The starting design is a 123-residue nanobody (VHH) modelled against the strands and neighbouring loops of an LSM domain-containing protein from Methanosarcina. All structures and binding changes here come from computational predictions of each variant's interface, not from measurements.

Target sequence: MYQCFIVEHYLNKAVDVYCGGPDVFTGTIEACADNVLTLKNDGKYTHVAIDKIIALWPIDGEAAVTASGSSAHH

Starting design: EVQLVESGGGVVQPGGSLRLSCAASGFTISTGSMYWYRQAAGIERELIAAINGGGDTFYVDSVKGRFTISRDNSENTMYLQMNSLRAEDTGLYYCARTRTETDGDRTYYYYIWGQGTLVTVSS

A model of the two together, with the target as the first chain:
């Protein structure tokens, strides 16, 4: 389970966010507060409940952050 | 011009295997994220696997352990190895790539898509 302090390592970085639906949400992490992750893409904001995130990974290949709060290097 | 071309689809019995290819031209696959999606008749196209520039992979639960995404940077080609195929894996398989455009202070992330390759799993 992700929490905001885990994802702050990716603040201002481009990520894919998967929440269990058919698609991913892609954008730059703008903010994470009050259990809401805010992504920005083309001037539009997508707000994702942090507890719905199954996986989050950087587009450019930085290691994914696990829900346990440590960097996931694999 | 940038292009993705899928190949390797076909008809296979349950339990069988196929390897799909996604050949890229006009850009280098070693950077950025690439994806496999599939679309069964009458339903929305769905993500099944992803790989990023660092080689990290993600799989949805329905394919985890059966499908393997990989890439060969020297051939500029991404692959999907599909094992233990099931009837519910039938569908049109697309590869996709995230593209980035910047105009002033705006950054736009969008996908480019291949045409798809058909996989039919039937007895």
């Amino acid at each position: 389970m992700y929490q905001c302090f885990i994802v702050e390592h990716y603040l201002n970085k481009a990520v894919d966010v998967y929440c269990g639906g058919p698609d991913v949400f892609t954008g730059t992490i703008e903010a994470c507060a009050d259990n809401v992750l805010t992504l920005k893409n083309d001037g539009k904001y997508t707000h994702v409940a942090i507890d719905k995130i199954i996986a989050l990974w950087p587009i450019d290949g930085e290691a994914a952050v696990t829900a346990s709060g440590s960097s996931a290097h694999h | 011009e940038v292009q993705l071309v899928e190949s390797g689809g076909g008809v296979v019995q349950p339990g069988g295997s196929l390897r799909l290819s996604c050949a890229a031209s006009g850009f280098t696959i070693s950077t950025g994220s690439m994806y496999w999606y599939r679309q069964a008749a009458g339903i929305e196209r769905e993500l099944i696997a992803a790989i990023n520039g660092g080689g990290d992979t993600f799989y949805v639960d329905s394919v985890k352990g059966r499908f393997t995404i990989s890439r060969d940077n020297s051939e500029n080609t991404m692959y999907l190895q599909m094992n233990s195929l099931r009837a519910e894996d039938t569908g049109l398989y697309y590869c996709a790539r995230t593209r980035t455009e910047t105009d002033g202070d705006r950054t736009y992330y969008y996908y480019i898509w291949g045409q798809g390759t058909l996989v039919t799993v039937s007895s």

Numbering runs sequentially along each chain, without an antibody scheme. In the binder's CDR1, S33 rests against target I59 and Y35 hydrogen-bonds to target D16. In CDR2, A50 and F58 together cover a patch formed by target Y18, A55 and W57, while N52 hydrogen-bonds to the backbone of target P58. In CDR3, R106, T107 and Y108 gather around target D42, and Y109 lies across target A14, T26, G27, T28, N41 and I59. The framework also takes part: Y37 hydrogen-bonds to target D23, and E44, E46, L47 and V60 line the surface around target Y18 and P22.

## Round 1: position 33

The edit is S to A at position 33 in CDR1, where serine rests against target I59. Of the two designs, the starting one is the better predicted binder, and it remains the current lead. Alanine only grazes target W57 and P58. Binder Y35 gains contact with target W57, but binder N52 loses its bond to target P58. The serine hydroxyl may help seat this region.

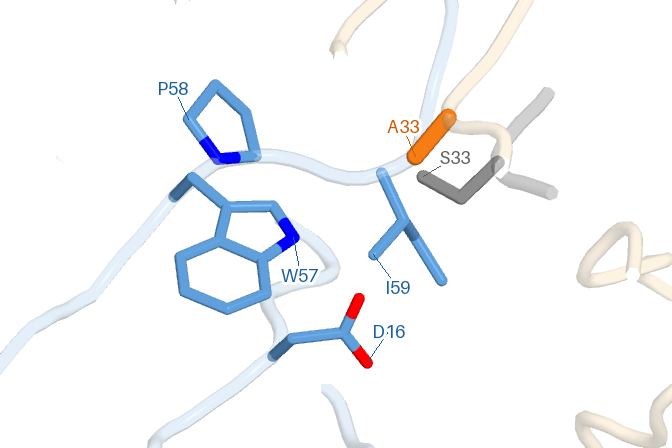
S to A at position 33, with the old side chain gray, the new one orange, and target D16, W57, P58 and I59 blue. The close-ups each come from a single predicted structure, whose polar contacts are dashed; some don't hold up in repeat predictions, and the text doesn't count them.

## Round 2: position 108

Y to L at position 108 replaces a CDR3 ring that leans on target D42. The result is a tighter predicted binder than the current lead, and the edit is carried forward. Leucine touches the same residue, so its contacts do not explain the gain. A smaller side chain may settle more easily beside this target loop.

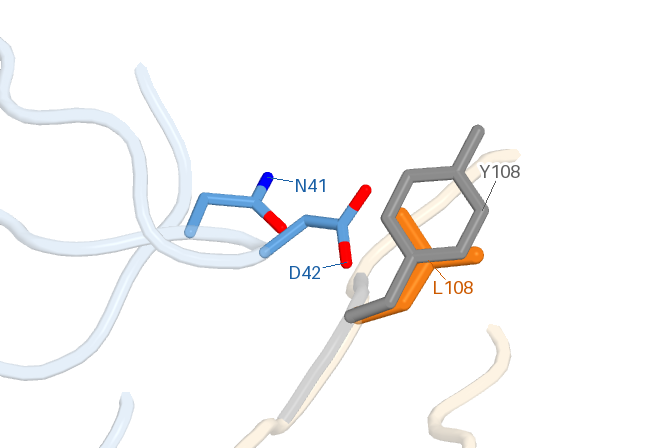
Y to L at position 108, beside target N41 and D42.

## Round 3: position 106

The edit is R to T at position 106 in CDR3. Arginine lies against target D42, forming a salt bridge with its side chain and a hydrogen bond to its backbone. The edit makes predicted binding much weaker. Threonine still touches target D42 but makes neither bond, probably because it lacks both charge and reach.

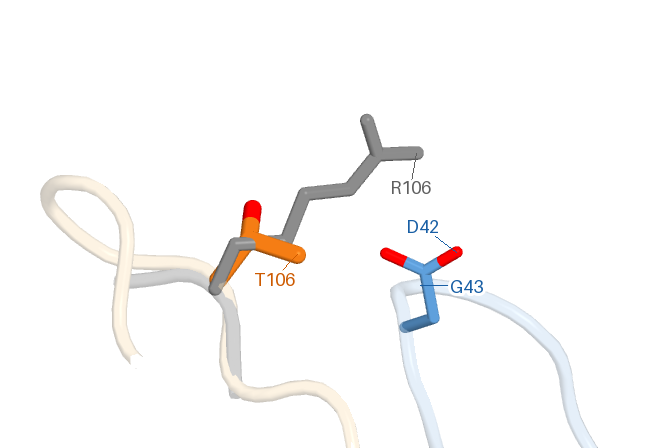
R to T at position 106, beside target D42 and G43.

## Round 4: position 33

S to A at position 33 returns, now alongside binder L108. In this lead, serine touches target I59 and bonds to its backbone through both its own backbone and its hydroxyl. The computed verdict is strongly detrimental. Alanine stays against target I59 without those bonds. Binder L47 and N52 gain contacts, while binder Y37 no longer rests on target D23. The hydroxyl seems to support the pairing of the backbones.

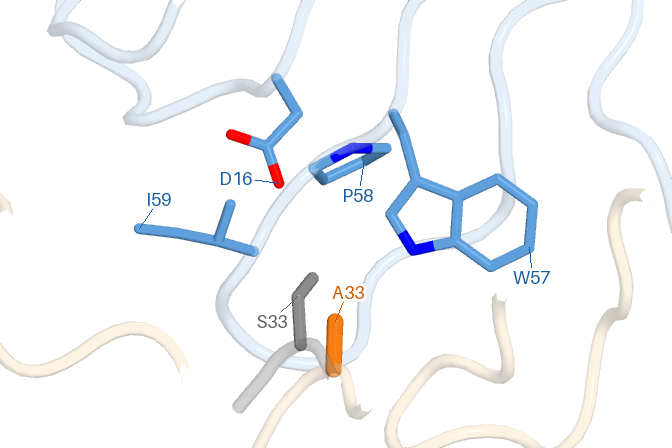
S to A at position 33, near target D16, W57, P58 and I59.

## Round 5: position 50

A to Y at position 50 puts a ring where a CDR2 methyl group meets target W57. Between this variant and the current lead, the prediction favors the lead. Tyrosine keeps that contact and bonds to the backbone of target P58, but the pose shifts. Binder N52 loses its own bond there, and binder S33 loses its backbone pairing with target I59. The rigid ring probably cannot fit without displacing its neighbours.

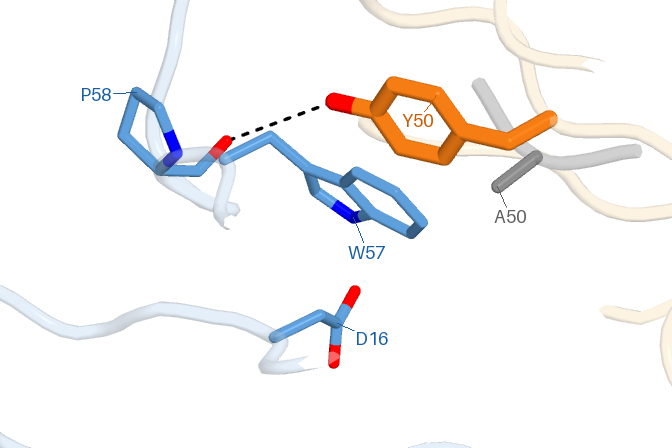
A to Y at position 50, near target D16, W57 and P58.

## Round 6: position 53

The edit is G to F at position 53 in CDR2, where glycine makes a backbone-to-backbone hydrogen bond with target I59. The resulting design is expected to bind more loosely than the current lead. Phenylalanine lies against target D60 and G61 instead, and binder S33 also loses its backbone pairing with target I59. The added surface apparently does not repay the lost bonds.

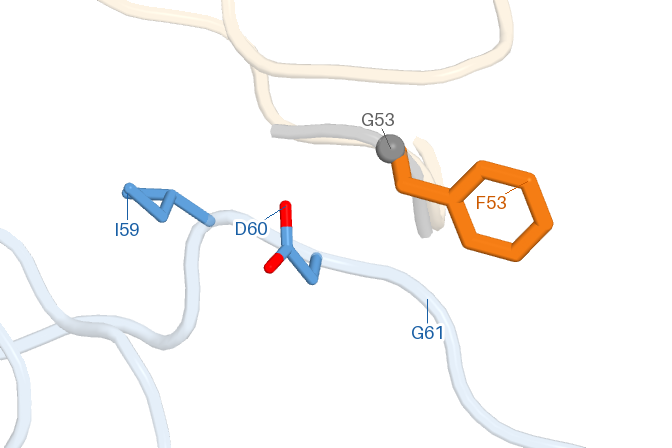
G to F at position 53, beside target I59, D60 and G61.

## Round 7: position 53

G to Y at position 53 puts a more polar ring in place of the glycine paired with target I59. This makes modelled binding weaker. Tyrosine touches target P58 and D60, but the backbone pairing disappears, as does the bond from binder N52 to target P58. Bulk is the likely problem, with or without a hydroxyl.

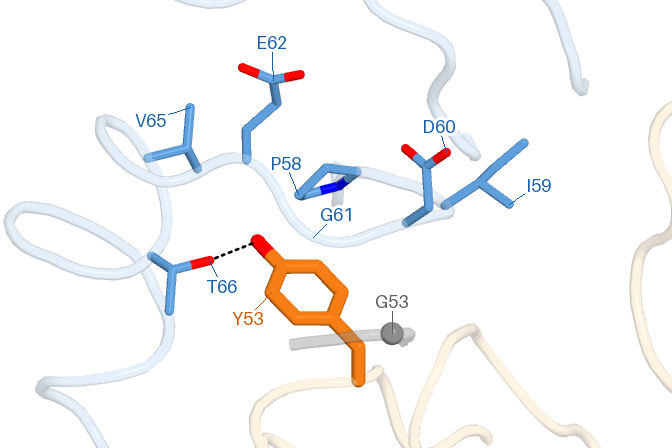
G to Y at position 53, with nearby target residues including P58, I59, D60 and G61.

## Round 8: position 50

A to M at position 50 lengthens the side chain facing target W57. The predicted effect is inconsequential, and the current lead keeps alanine. Methionine holds the same contact. Binder L47 and F58 pick up target V24 and I54 respectively, while binder Y37 lets go of target D23 and binder S33 sits less snugly on target I59. Gains and losses may cancel, with a flexible chain fitting more readily than tyrosine's ring.

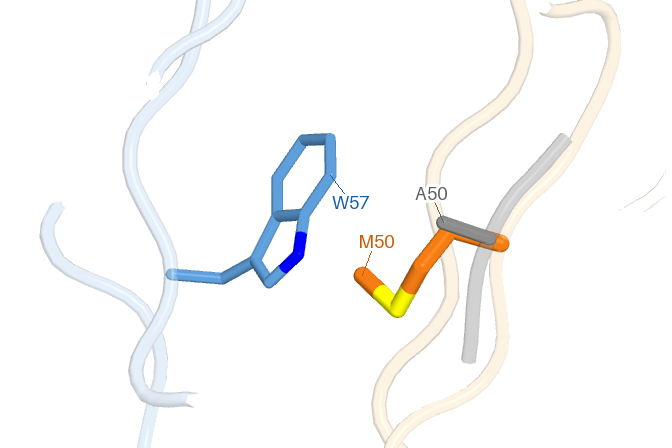
A to M at position 50, beside target W57.

## Round 9: position 35

The edit is Y to M at position 35 in CDR1, where tyrosine touches and hydrogen-bonds to target D16. Of the two, the current lead is by far the better predicted binder. The variant cannot be placed reliably on the target, so its contacts are unknown. Methionine has no hydroxyl to offer the aspartate, which may contribute.

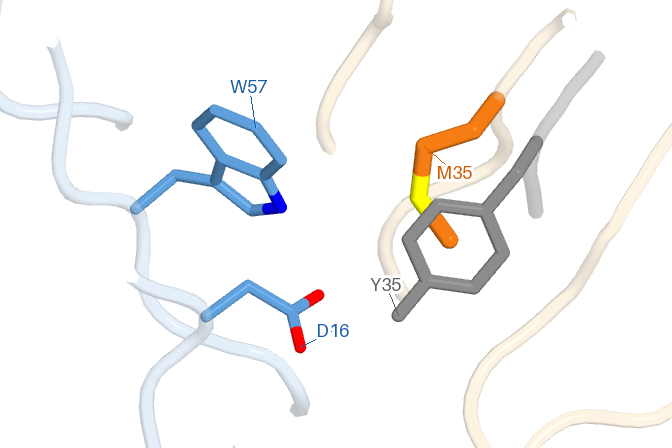
Y to M at position 35, with target D16 and W57.

## Round 10: position 35

Y to R at position 35 swaps the tyrosine bonded to target D16 for a positive side chain. This yields a much looser predicted binder than the current lead. Arginine forms a salt bridge with target D16 and touches target W57, yet binder Y37 and E46 lose hold of target D23 and P22 respectively. Together with the methionine result, this suggests that the site favors tyrosine's shape as well as its hydrogen bond.

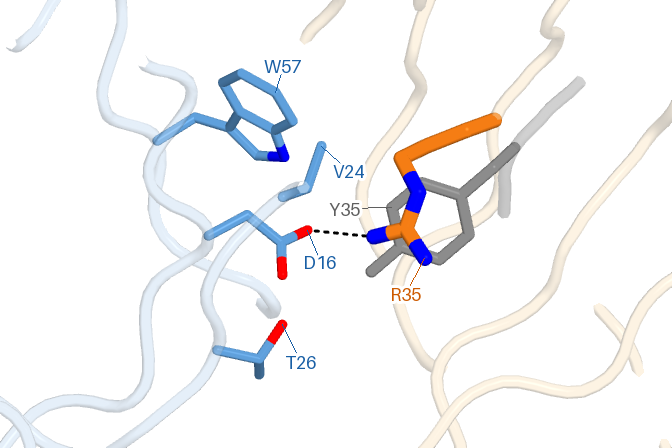
Y to R at position 35, among target D16, V24, T26 and W57.

## Round 11: position 58

F to Y at position 58 adds a hydroxyl to the CDR2 ring lying on target Y18, A55 and W57. It makes computed binding far weaker. The ring keeps those partners, but binder S33 loses its backbone pairing with target I59, and binder Y37 parts from target D23. Accommodating a polar group in this largely hydrophobic patch may strain the wider interface.

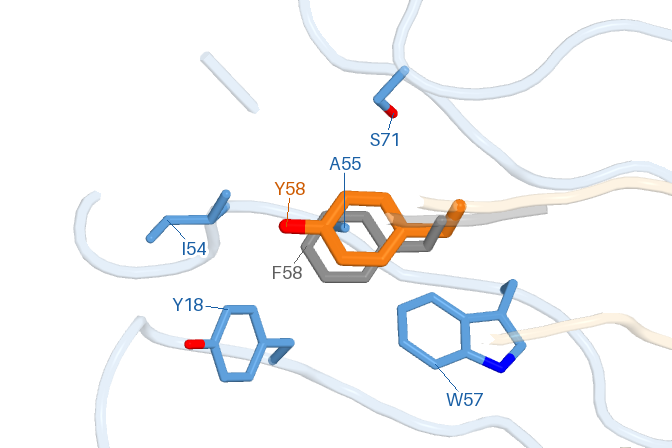
F to Y at position 58, among target Y18, I54, A55, W57 and S71.

## Round 12: position 57

The edit is T to G at position 57, a CDR2 residue with no consistent target contact. The prediction marks it as detrimental. Glycine makes no lasting contact either, but binder N52 loses its bond to target P58. Direct contacts do not explain the result; glycine may make the loop too flexible.

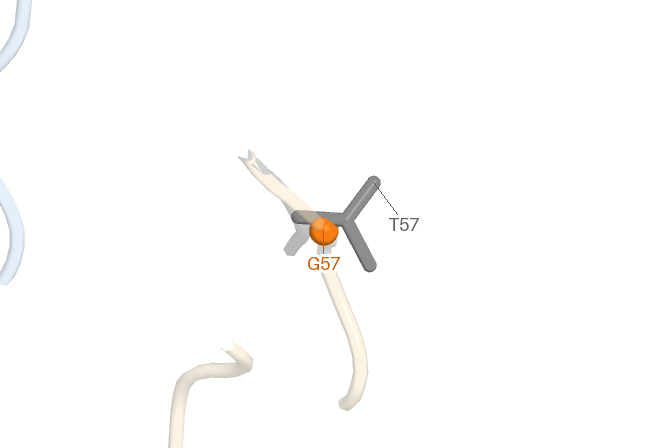
T to G at position 57, with the old binder laid onto the new pose and no target residue close enough to draw.

## Round 13: position 53

G to V at position 53 brings a compact, branched side chain to the site paired with the backbone of target I59. The current lead is predicted to be the better binder of the pair. Valine touches target D60, but positions 33, 52 and 53 of the binder all lose bonds to the target backbone. As with the rings, the likely cause is too little room, or a backbone shape that suits glycine.

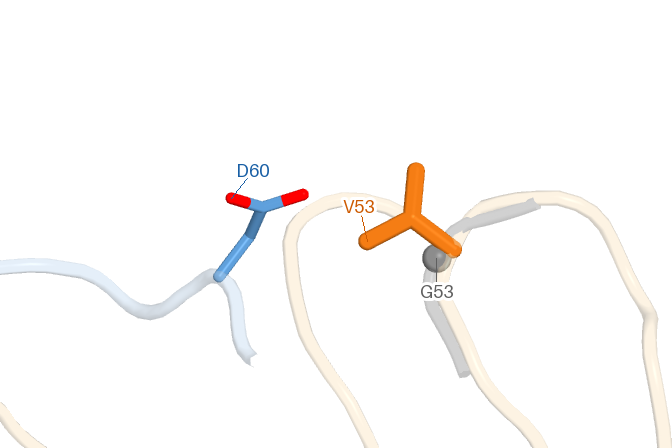
G to V at position 53 near target D60, with the old binder laid onto the new pose.

## Round 14: position 106

R to G at position 106 removes the side chain that salt-bridges and hydrogen-bonds to target D42. The variant is modelled as a looser binder than the current lead. Glycine has no stable contact with the target, again suggesting that arginine's charge and length matter. The contacts do not explain why threonine costs more.

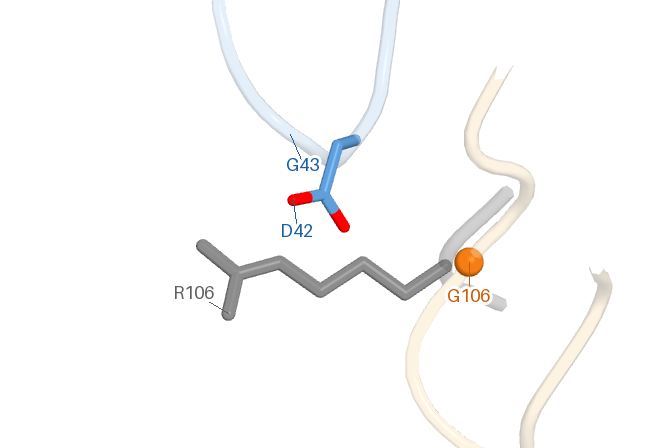
R to G at position 106, beside target D42 and G43.

## Round 15: position 52

The edit is N to D at position 52 in CDR2, where the amide bonds to the backbone of target P58. It weakens predicted binding. Aspartate merely brushes target W57. Binder Y35, L47 and F58 gain contacts, but binder S33 and Y37 lose hydrogen bonds to target I59 and D23 respectively. Charged aspartate cannot donate a hydrogen bond to a backbone carbonyl, which probably starts the disruption.

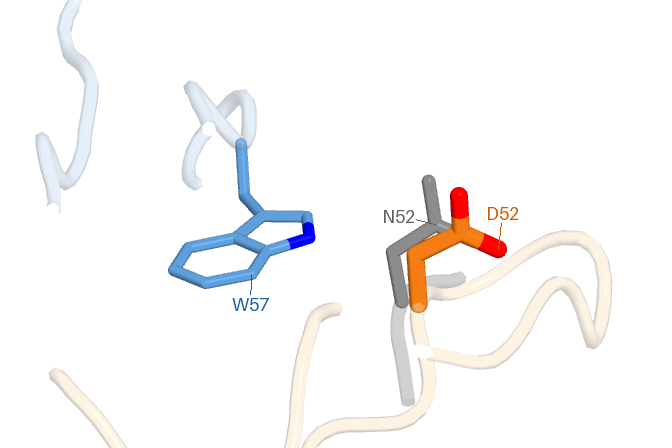
N to D at position 52 near target W57, with the old binder laid onto the new pose.

## Round 16: position 33

S to V at position 33 puts a nonpolar branch in place of the serine that touches target I59 and bonds to its backbone. The modelled verdict is detrimental. Valine hardly reaches that residue. New contacts appear, including a hydrogen bond from binder T98 to target D16, but binder Y37 and E46 release target D23 and P22 respectively. Like alanine, valine lacks the hydroxyl that seems to secure this site.

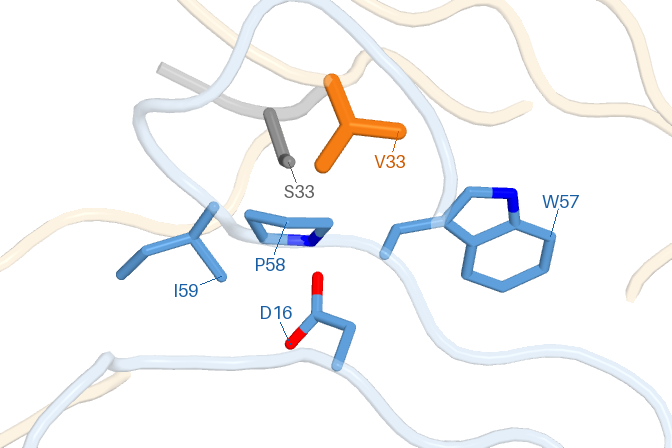
S to V at position 33, near target D16, W57, P58 and I59.

## Round 17: position 111

The edit is Y to R at position 111 in CDR3, where tyrosine only skims target D16, D23, V24 and T26. Of the variant and the current lead, the variant is the better predicted binder, and the edit is kept. Arginine forms a salt bridge with target D23 and a hydrogen bond to target T26. Its long, positive side chain likely suits this acidic patch, reaching it without displacing other contacts.

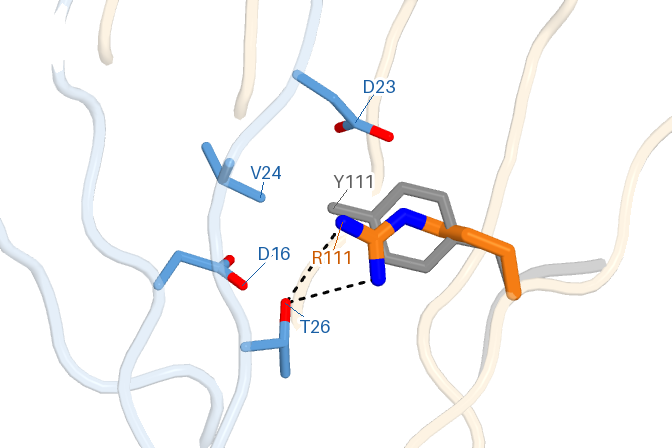
Y to R at position 111, among target D16, D23, V24 and T26.

## The final design

The best design carries Y to L at position 108 and Y to R at position 111. It is predicted to bind far better than the starting design, with moderate confidence in the modelled interface.

Final design: EVQLVESGGGVVQPGGSLRLSCAASGFTISTGSMYWYRQAAGIERELIAAINGGGDTFYVDSVKGRFTISRDNSENTMYLQMNSLRAEDTGLYYCARTRTETDGDRTLYYRIWGQGTLVTVSS

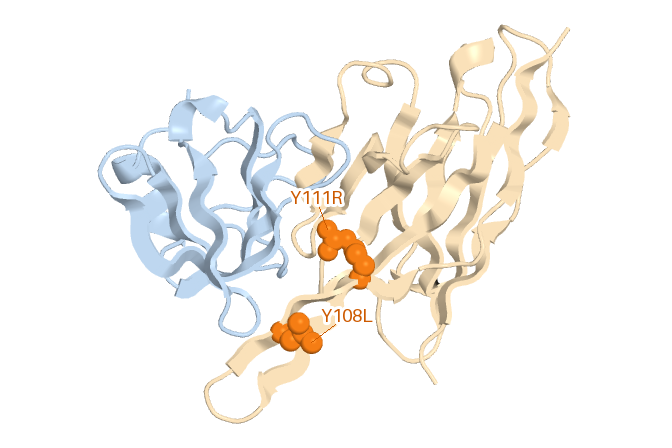
The whole final complex, with the target pale blue, the binder pale orange and the side chains that differ from the start as orange spheres.

## What this target wants

Along the backbone of target P58 and I59, the predictions favor small or polar binder residues that preserve hydrogen bonds: S33, N52 and G53. On the patch around target Y18 and W57, they favor phenylalanine at binder position 58 and accept alanine or flexible methionine at 50.

The target's aspartates call for different partners. Binder R106 and R111 suit target D42 and D23 respectively, whereas target D16 is better served by binder Y35 than by arginine there. Leucine is preferred to tyrosine at binder position 108. Binder Y37, L47, T107 and Y109 also carry the modelled interface, though no edit tests them.

The predictions argue against added bulk at binder position 53, tyrosine at 50 or 58, glycine at 57, and removal of the hydrogen-bond donors at 33, 35, 52 and 106. They favor new contacts that leave the existing backbone pairing and framework contacts intact.